# Editing a minibinder against a bacterial SpoIIAA-like protein

The target, a bacterial SpoIIAA-like protein: MMKLMSDLPDDVLGIVAEGKITPADYETVLIPAVDKLLEQNEKIKIIYQLAENFENFDVSAMIDDSKIGMKHLAQWDKVALVSNHRTINTFVKFFSYLMPCEVRVFANDSLLAAKQWIVL

The starting binder, 63 residues in three helices: DALKDAVKELKEALKDPGKTKKEKKKAFDKLLDAAKETVDDEDEGEAAVNFAYFLWFLIFDDN

This is the structural model for those sequences.
């Protein structure tokens, strides 16, 4: 399940992922929220929090379906992962070295720091 | 090792204007396969790979 965070700036998307994430979560929550922000902004930022009960998500629709297709690189400015999942955090830290946008990882108890960093 | 080689291959592919999107994604697939083999817990490795694909499509999709 994906939930939207409230009280964020107009160019920041906040997502909380809980349990197992399904294609419906992408289609009904993530994609509509991204599309809405892009109507008013050329570049957007994301805070993606993985709850403690986060298990996994099915990316099969994203891998094979260009219509899910997040837009070009120039549309993403900053990505904050908020997570206590060590393996995911390690992969993201490693992957961030290769990314053309700013990516940072925060522990779940540092969500406020992530919110402060994302607007800089 | 295989992970180090895969990182180098992807970095070079991302910089090469002659590489197609499919060729860049293939290099990314190899990187994730190599990284997953370093993780003993299959469920944690799968979750990490799936999130890495999510970031890839979030940032590099050009449809």
């Amino acid at each position: 399940m994906m939930k939207l965070m409230s009280d964020l700036p107009d160019d920041v998307l906040g997502i909380v992922a809980e349990g197992k994430i399904t294609p419906a979560d992408y289609e009904t929550v993530l994609i509509p929220a991204v599309d809405k922000l892009l109507e008013q902004n050329e570049k957007i930022k994301i805070i993606y929090q993985l709850a403690e009960n986060f298990e996994n998500f099915d990316v099969s629709a994203m891998i094979d379906d260009s219509k899910i297709g997040m837009k070009h690189l120039a549309q993403w400015d900053k990505v904050a992962l908020v997570s206590n999942h060590r393996t995911i955090n390690t992969f993201v830290k490693f992957f961030s070295y290769l990314m053309p946008c700013e990516v940072r990882v925060f522990a779940n108890d540092s969500l406020l720091a992530a919110k402060q960093w994302i607007v800089l | 090792d295989a992970l180090k080689d895969a990182v180098k291959e992807l970095k070079e592919a991302l910089k090469d204007p002659g590489k197609t999107k499919k060729e860049k994604k293939k290099a990314f697939d190899k990187l994730l396969d190599a990284a997953k083999e370093t993780v003993d817990d299959e469920d944690e490795g799968e979750a990490a790979v799936n999130f890495a694909y999510f970031l890839w499509f979030l940032i590099f999709d050009d449809n």

The site is broad and mostly hydrophobic. The binder's first two helices rest against a target helix carrying F91, F94, F95 and L98. Its third helix lays aromatic and aliphatic side chains across target Y26, L30, Y48, F57, M62, W76 and M99, with hydrogen bonds to target N56 and T87 near one end.

All structures here are computed, and every effect on binding is a prediction from a model's assessment of the interface, not a measurement. Each trial edits the current lead, the best design so far.

1. Problem: What does L58W+N63T do to the starting design? Solution: The pair is predicted to be damaging and is dropped. In helix 3, W58 keeps leucine's contacts with target M70 and W76 and adds L30, I31 and V34. In the binder's tail, T63 hydrogen-bonds to the backbone of target M70. Binder F57 loses target I63, but the contacts, mostly gains, do not readily explain the result.

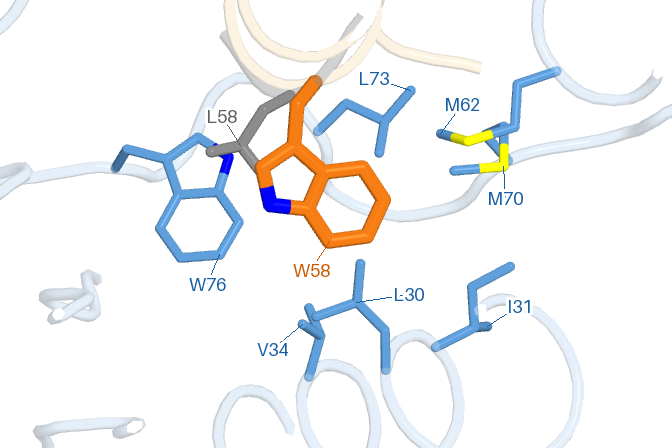
Binder edit L58W, with the old side chain gray, the new one orange, and target residues including L30, M70 and W76 blue. Here and below, any dashes link polar atoms that lie close in one sampled model; only those that persist from model to model count as bonds in the text.

2. Problem: How does D61G, just past helix 3, fare? Solution: It is predicted to be advantageous and gives a new current lead. Aspartate hydrogen-bonds to the backbone of target G69, whereas glycine makes no lasting contact. Elsewhere, binder F51 gains target L50, while binder N50 and F57 shed some packing. Removing a charge or freeing the backbone may help the helix settle, though the contacts do not establish this.

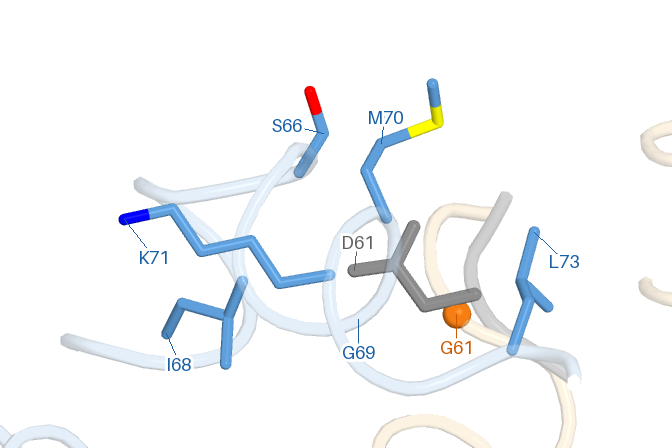
D61G beside target G69, M70 and K71.

3. Problem: What comes of V7Y+F57W? Solution: These edits are predicted to be advantageous, and both are carried forward. In helix 1, valine only grazes target L98, while tyrosine lies against both F94 and L98. In helix 3, tryptophan keeps phenylalanine's contact with target M62 and extends to Y26, L30, I31, I68 and M70. Both larger side chains plausibly cover more hydrophobic surface, but their contributions cannot be separated.

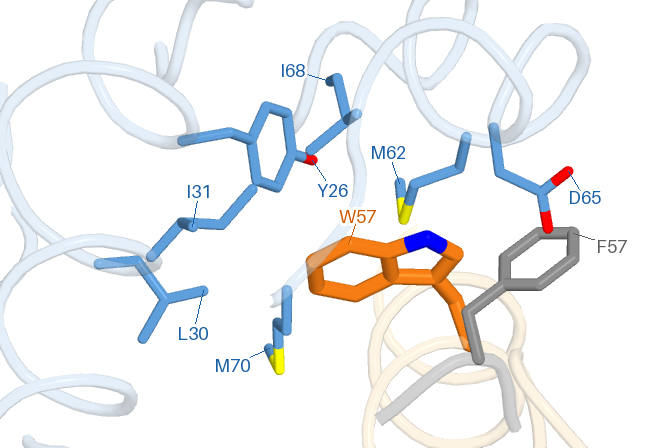
F57W among target Y26, L30, I31, M62 and M70.

4. Problem: What is the effect of L14I+F51A+I59V+N63Q? Solution: The set is predicted to be damaging, so the current lead stands. In helix 3, A51 retains target F57 and I88 but gives up Y48, L50, L81 and V92. Binder V59 loses target C101, and binder W57 loses target I68. Binder I14 still meets target L98, and Q63 merely brushes target G69. Lost packing may matter, but no single edit can be blamed.

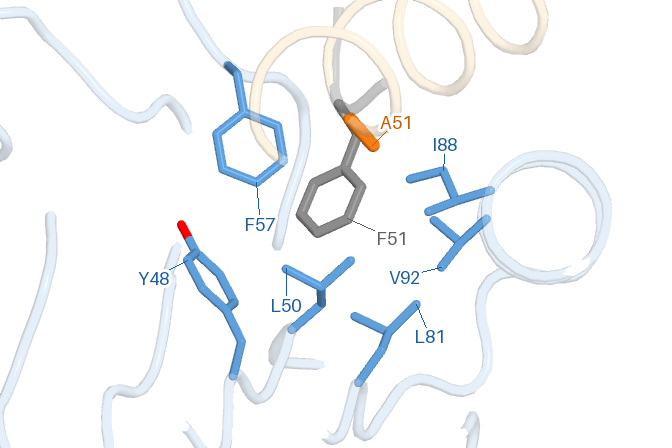
F51A with target Y48, F57, I88 and V92.

5. Problem: How does A35F in helix 2 compare? Solution: It is predicted to be tolerated, with essentially no change, and is not kept. Phenylalanine preserves alanine's contact with target F91 and adds T87. Meanwhile target F91 loses binder V39 and A48 and gains L32, suggesting that the ring mostly redistributes the packing.

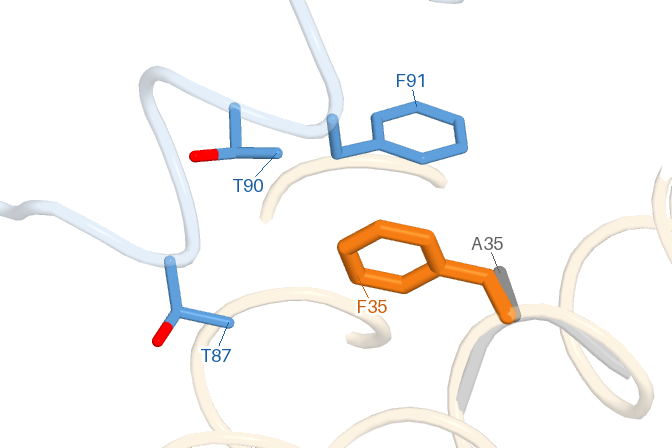
A35F beside target T87, T90 and F91.

6. Problem: What happens with F51W+L55K in helix 3? Solution: The pair is predicted to be severely damaging and is discarded. In the current lead, F51 sits among target Y48, L50, F57, L81, I88 and V92, and binder L55 touches target V92. The edited binder cannot be placed reliably, so its contacts are unknown. Extra bulk or a charge in these oily surroundings could be responsible.

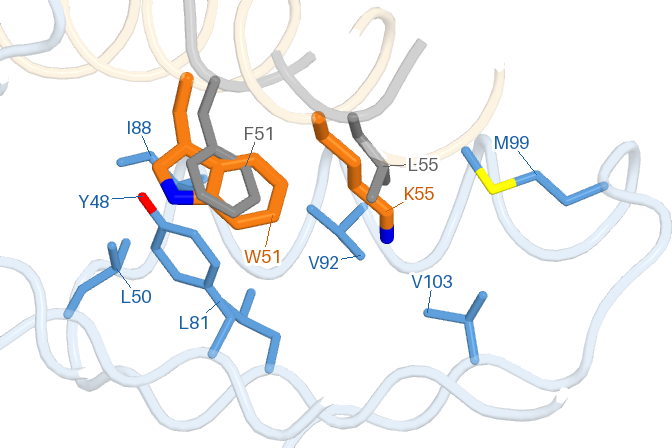
F51W+L55K with target Y48, I88, V92 and M99.

7. Problem: Where does L31I+A35P take the design? Solution: These helix 2 edits are predicted to be strongly damaging, and neither is kept. Binder I31 holds target F95 but loses F94, while P35 still touches target F91. Binder Y7 also loses target F94. Proline lacks the backbone hydrogen that a helix uses for bonding, so distortion is a reasonable guess, though untested alone.

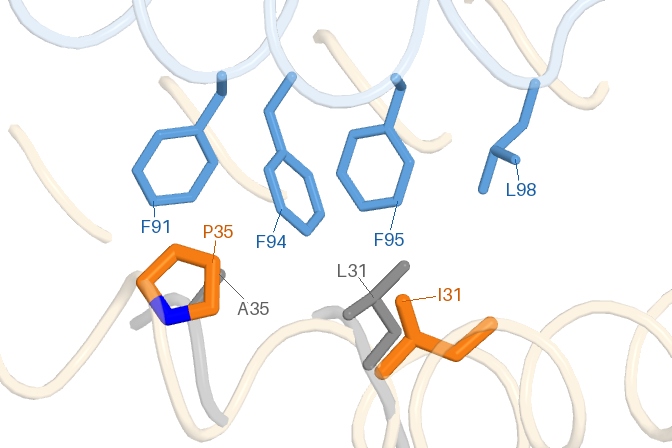
L31I+A35P facing target F91, F94 and F95.

8. Problem: What does L10K do in helix 1? Solution: This edit is predicted to be severely damaging and is rejected. Leucine rests against target L98, whereas lysine finds no stable partner. New contacts from binder K11 to target Y97 and binder F28 to target F95 do not compensate. Because the edit stands alone, it suggests that position 10 needs a hydrophobic side chain.

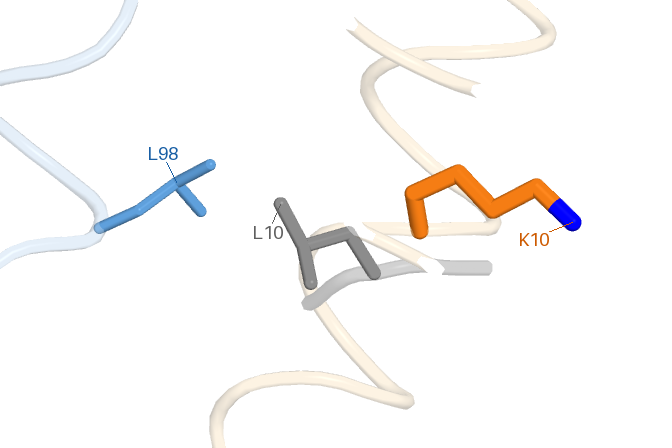
L10K next to target L98.

9. Problem: How does L14F+I59Y turn out? Solution: It is predicted to be highly damaging, leaving the current lead in place. In helix 1, F14 only skims target L98, which leucine packs against. In helix 3, Y59 keeps target M99 and C101 but trades P100 for W76. Either ring may fit less well than the branched side chain it replaces.

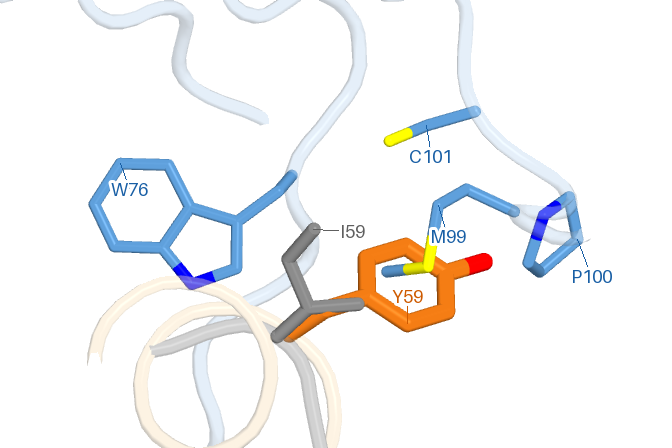
I59Y with target W76, M99, P100 and C101.

10. Problem: What follows from Y7E+L58T? Solution: The combination is predicted to be severely damaging and is set aside. E7 keeps target F94 and hydrogen-bonds to Y97, but loses L98. Binder T58 retains the backbone hydrogen bond to target W76 without leucine's packing against I46 and W76. Polar contacts seem a poor exchange for hydrophobic coverage here, although either edit could dominate.

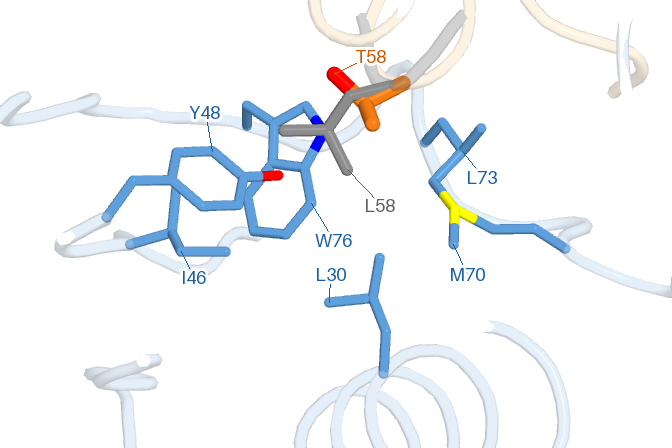
L58T near target I46, M70 and W76.

11. Problem: Does D62N in the tail make a difference? Solution: It is predicted to be tolerated, about level with the current lead, which stays. Aspartate grazes target L73, while the neutral asparagine lies against M70. That swap apparently matters little at this edge of the interface.

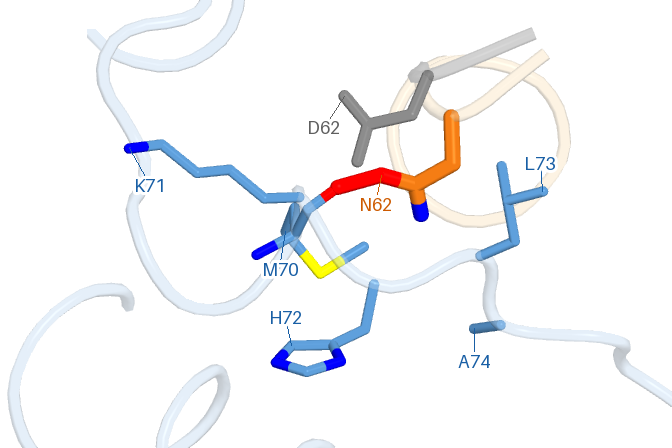
D62N beside target M70, K71 and L73.

12. Problem: What is the result of K11Q+A35G+V49T+W57A? Solution: The set is predicted to be strongly damaging and is dropped. A57 gives up all of tryptophan's packing, including target L30, M62 and M70, and only brushes G69. Binder G35 nearly loses target F91, while Q11 keeps target L98 and T49 remains marginal. Losing the large ring is the likeliest cause, but glycine could also loosen helix 2.

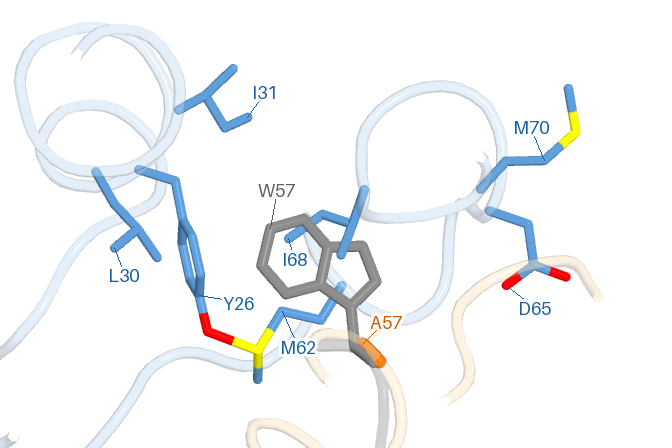
W57A among target Y26, L30, M62 and M70.

13. Problem: What about E46D, early in helix 3? Solution: The edit is predicted to be tolerated, with no clear change, and is not adopted. Both acidic side chains scarcely reach target N56, so shortening this one probably leaves little to gain or lose.

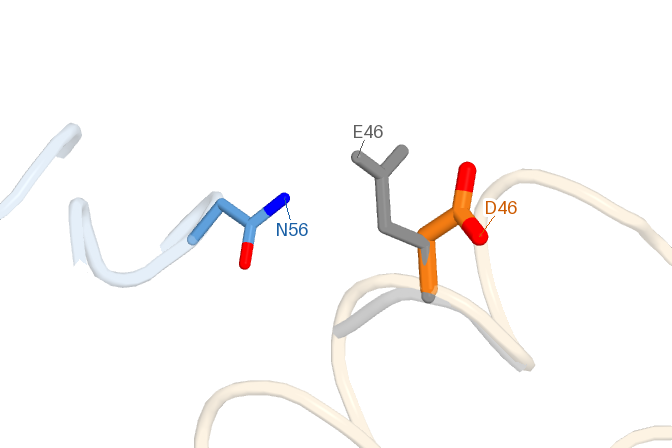
E46D near target N56.

14. Problem: How does the design respond to Y7K? Solution: Lysine is predicted to be damaging, so tyrosine stays. K7 still contacts target F94 and L98 and even adds a hydrogen bond to the F94 backbone. The contacts alone do not explain the decline; a flat ring may cover this patch better than a flexible, charged chain.

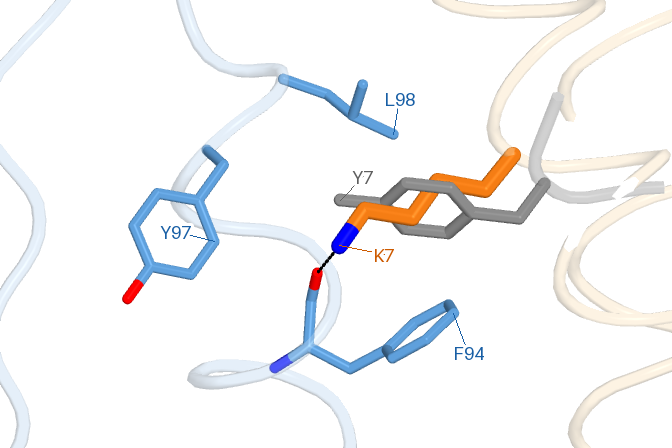
Y7K with target F94, Y97 and L98.

15. Problem: What does K11Q+E44T+Y53F+L58F bring? Solution: It is predicted to be severely damaging and is not kept. Beforehand, K11 touches target L98, E44 hydrogen-bonds to target T87, Y53 grazes target V59, and L58 nestles against target I46 and W76. Afterward, no trustworthy binding arrangement emerges. Crowding at position 58 or loss of the hydrogen bond at 44 is possible, but the cause is unresolved.

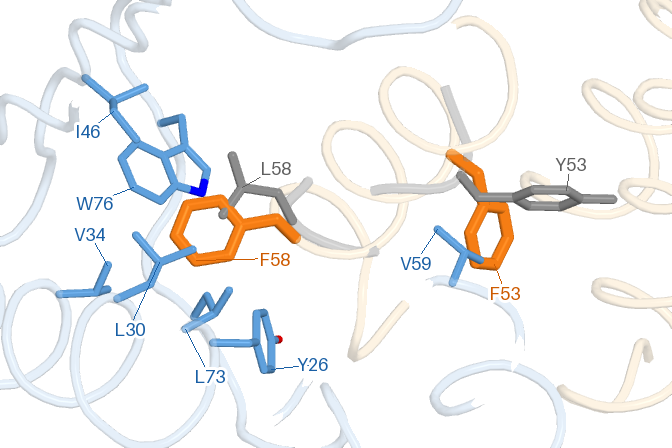
L58F+Y53F with target I46, V59 and W76.

16. Problem: How does A35M+I59T perform? Solution: The pair is predicted to be highly damaging, and the current lead holds. M35 adds target F94 to F91, but T59 loses target C101, and its neighbor L58 loses target I46. Since position 35 accepts bulky phenylalanine, suspicion falls more on the smaller, polar threonine, without proof.

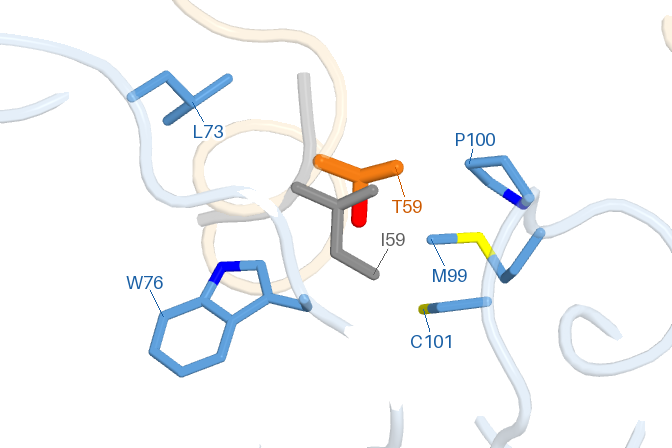
I59T beside target W76, M99, P100 and C101.

17. Problem: What happens with K25R+F51S+Y53R+F60Y? Solution: The set is predicted to be advantageous and becomes the current lead. In helix 2, where lysine has no lasting contact, R25 forms a salt bridge with target D65 and hydrogen-bonds to the backbones of M62 and I63. In helix 3, R53 lies along target V59 and I63, where tyrosine only grazes V59. Binder Y60 keeps target M99 and P100 and adds a hydrogen bond to the L98 backbone. Binder S51 retains only target F57 and I88, like alanine in trial 4. The gains may outweigh that lost packing, but no edit is isolated.

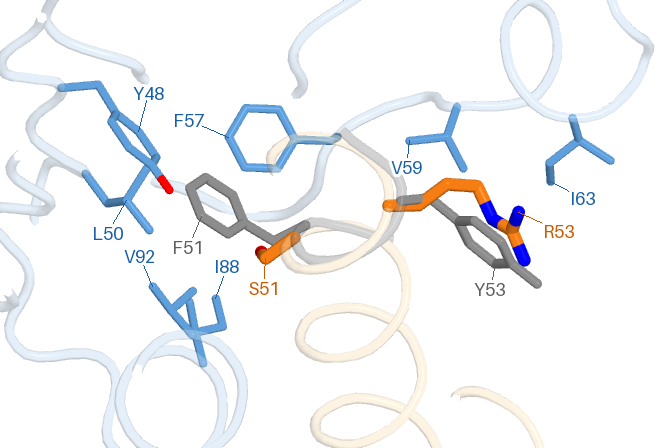
F51S+Y53R with target Y48, F57, V59, I63 and I88.

The best design overall comes from trial 17 and carries V7Y+K25R+F51S+Y53R+F57W+F60Y+D61G. It is predicted to be far better than the start, with a confidently modelled interface.

Its sequence: DALKDAYKELKEALKDPGKTKKEKRKAFDKLLDAAKETVDDEDEGEAAVNSARFLWWLIYGDN

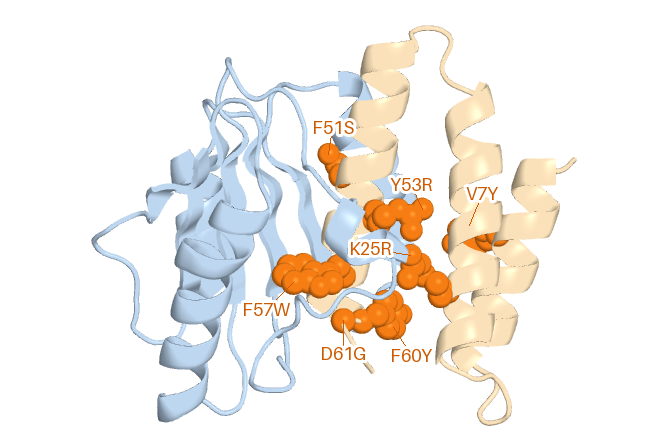
The final complex, with the target pale blue, the binder pale orange, and side chains that differ from the start as orange spheres.

What does this target want? The predictions favor hydrophobic coverage of target F91, F94, F95 and L98, supplied by binder Y7, L10, L14, F28, L31, L32 and A35. Single edits give the clearest evidence, preferring tyrosine at 7 and leucine at 10 to lysine. Position 35 accepts alanine or phenylalanine.

Along binder helix 3, the favored design has large aromatics at 54, 57 and 60, leucine at 58 and isoleucine at 59. F54 is never varied, and the others change only in combinations. Despite its extensive contacts, the ring at 51 is dispensable in at least one setting. Around this core, the modelled interface uses polar links from binder R25, E44, N50 and Y60, and glycine is preferred to aspartate at 61.

The predictions argue against charges at binder positions 7 and 10. More tentatively, since these edits come in groups, they disfavor lysine at 55, proline or glycine at 35, shrinking W57, and replacing L58 or I59 with either rings or threonine.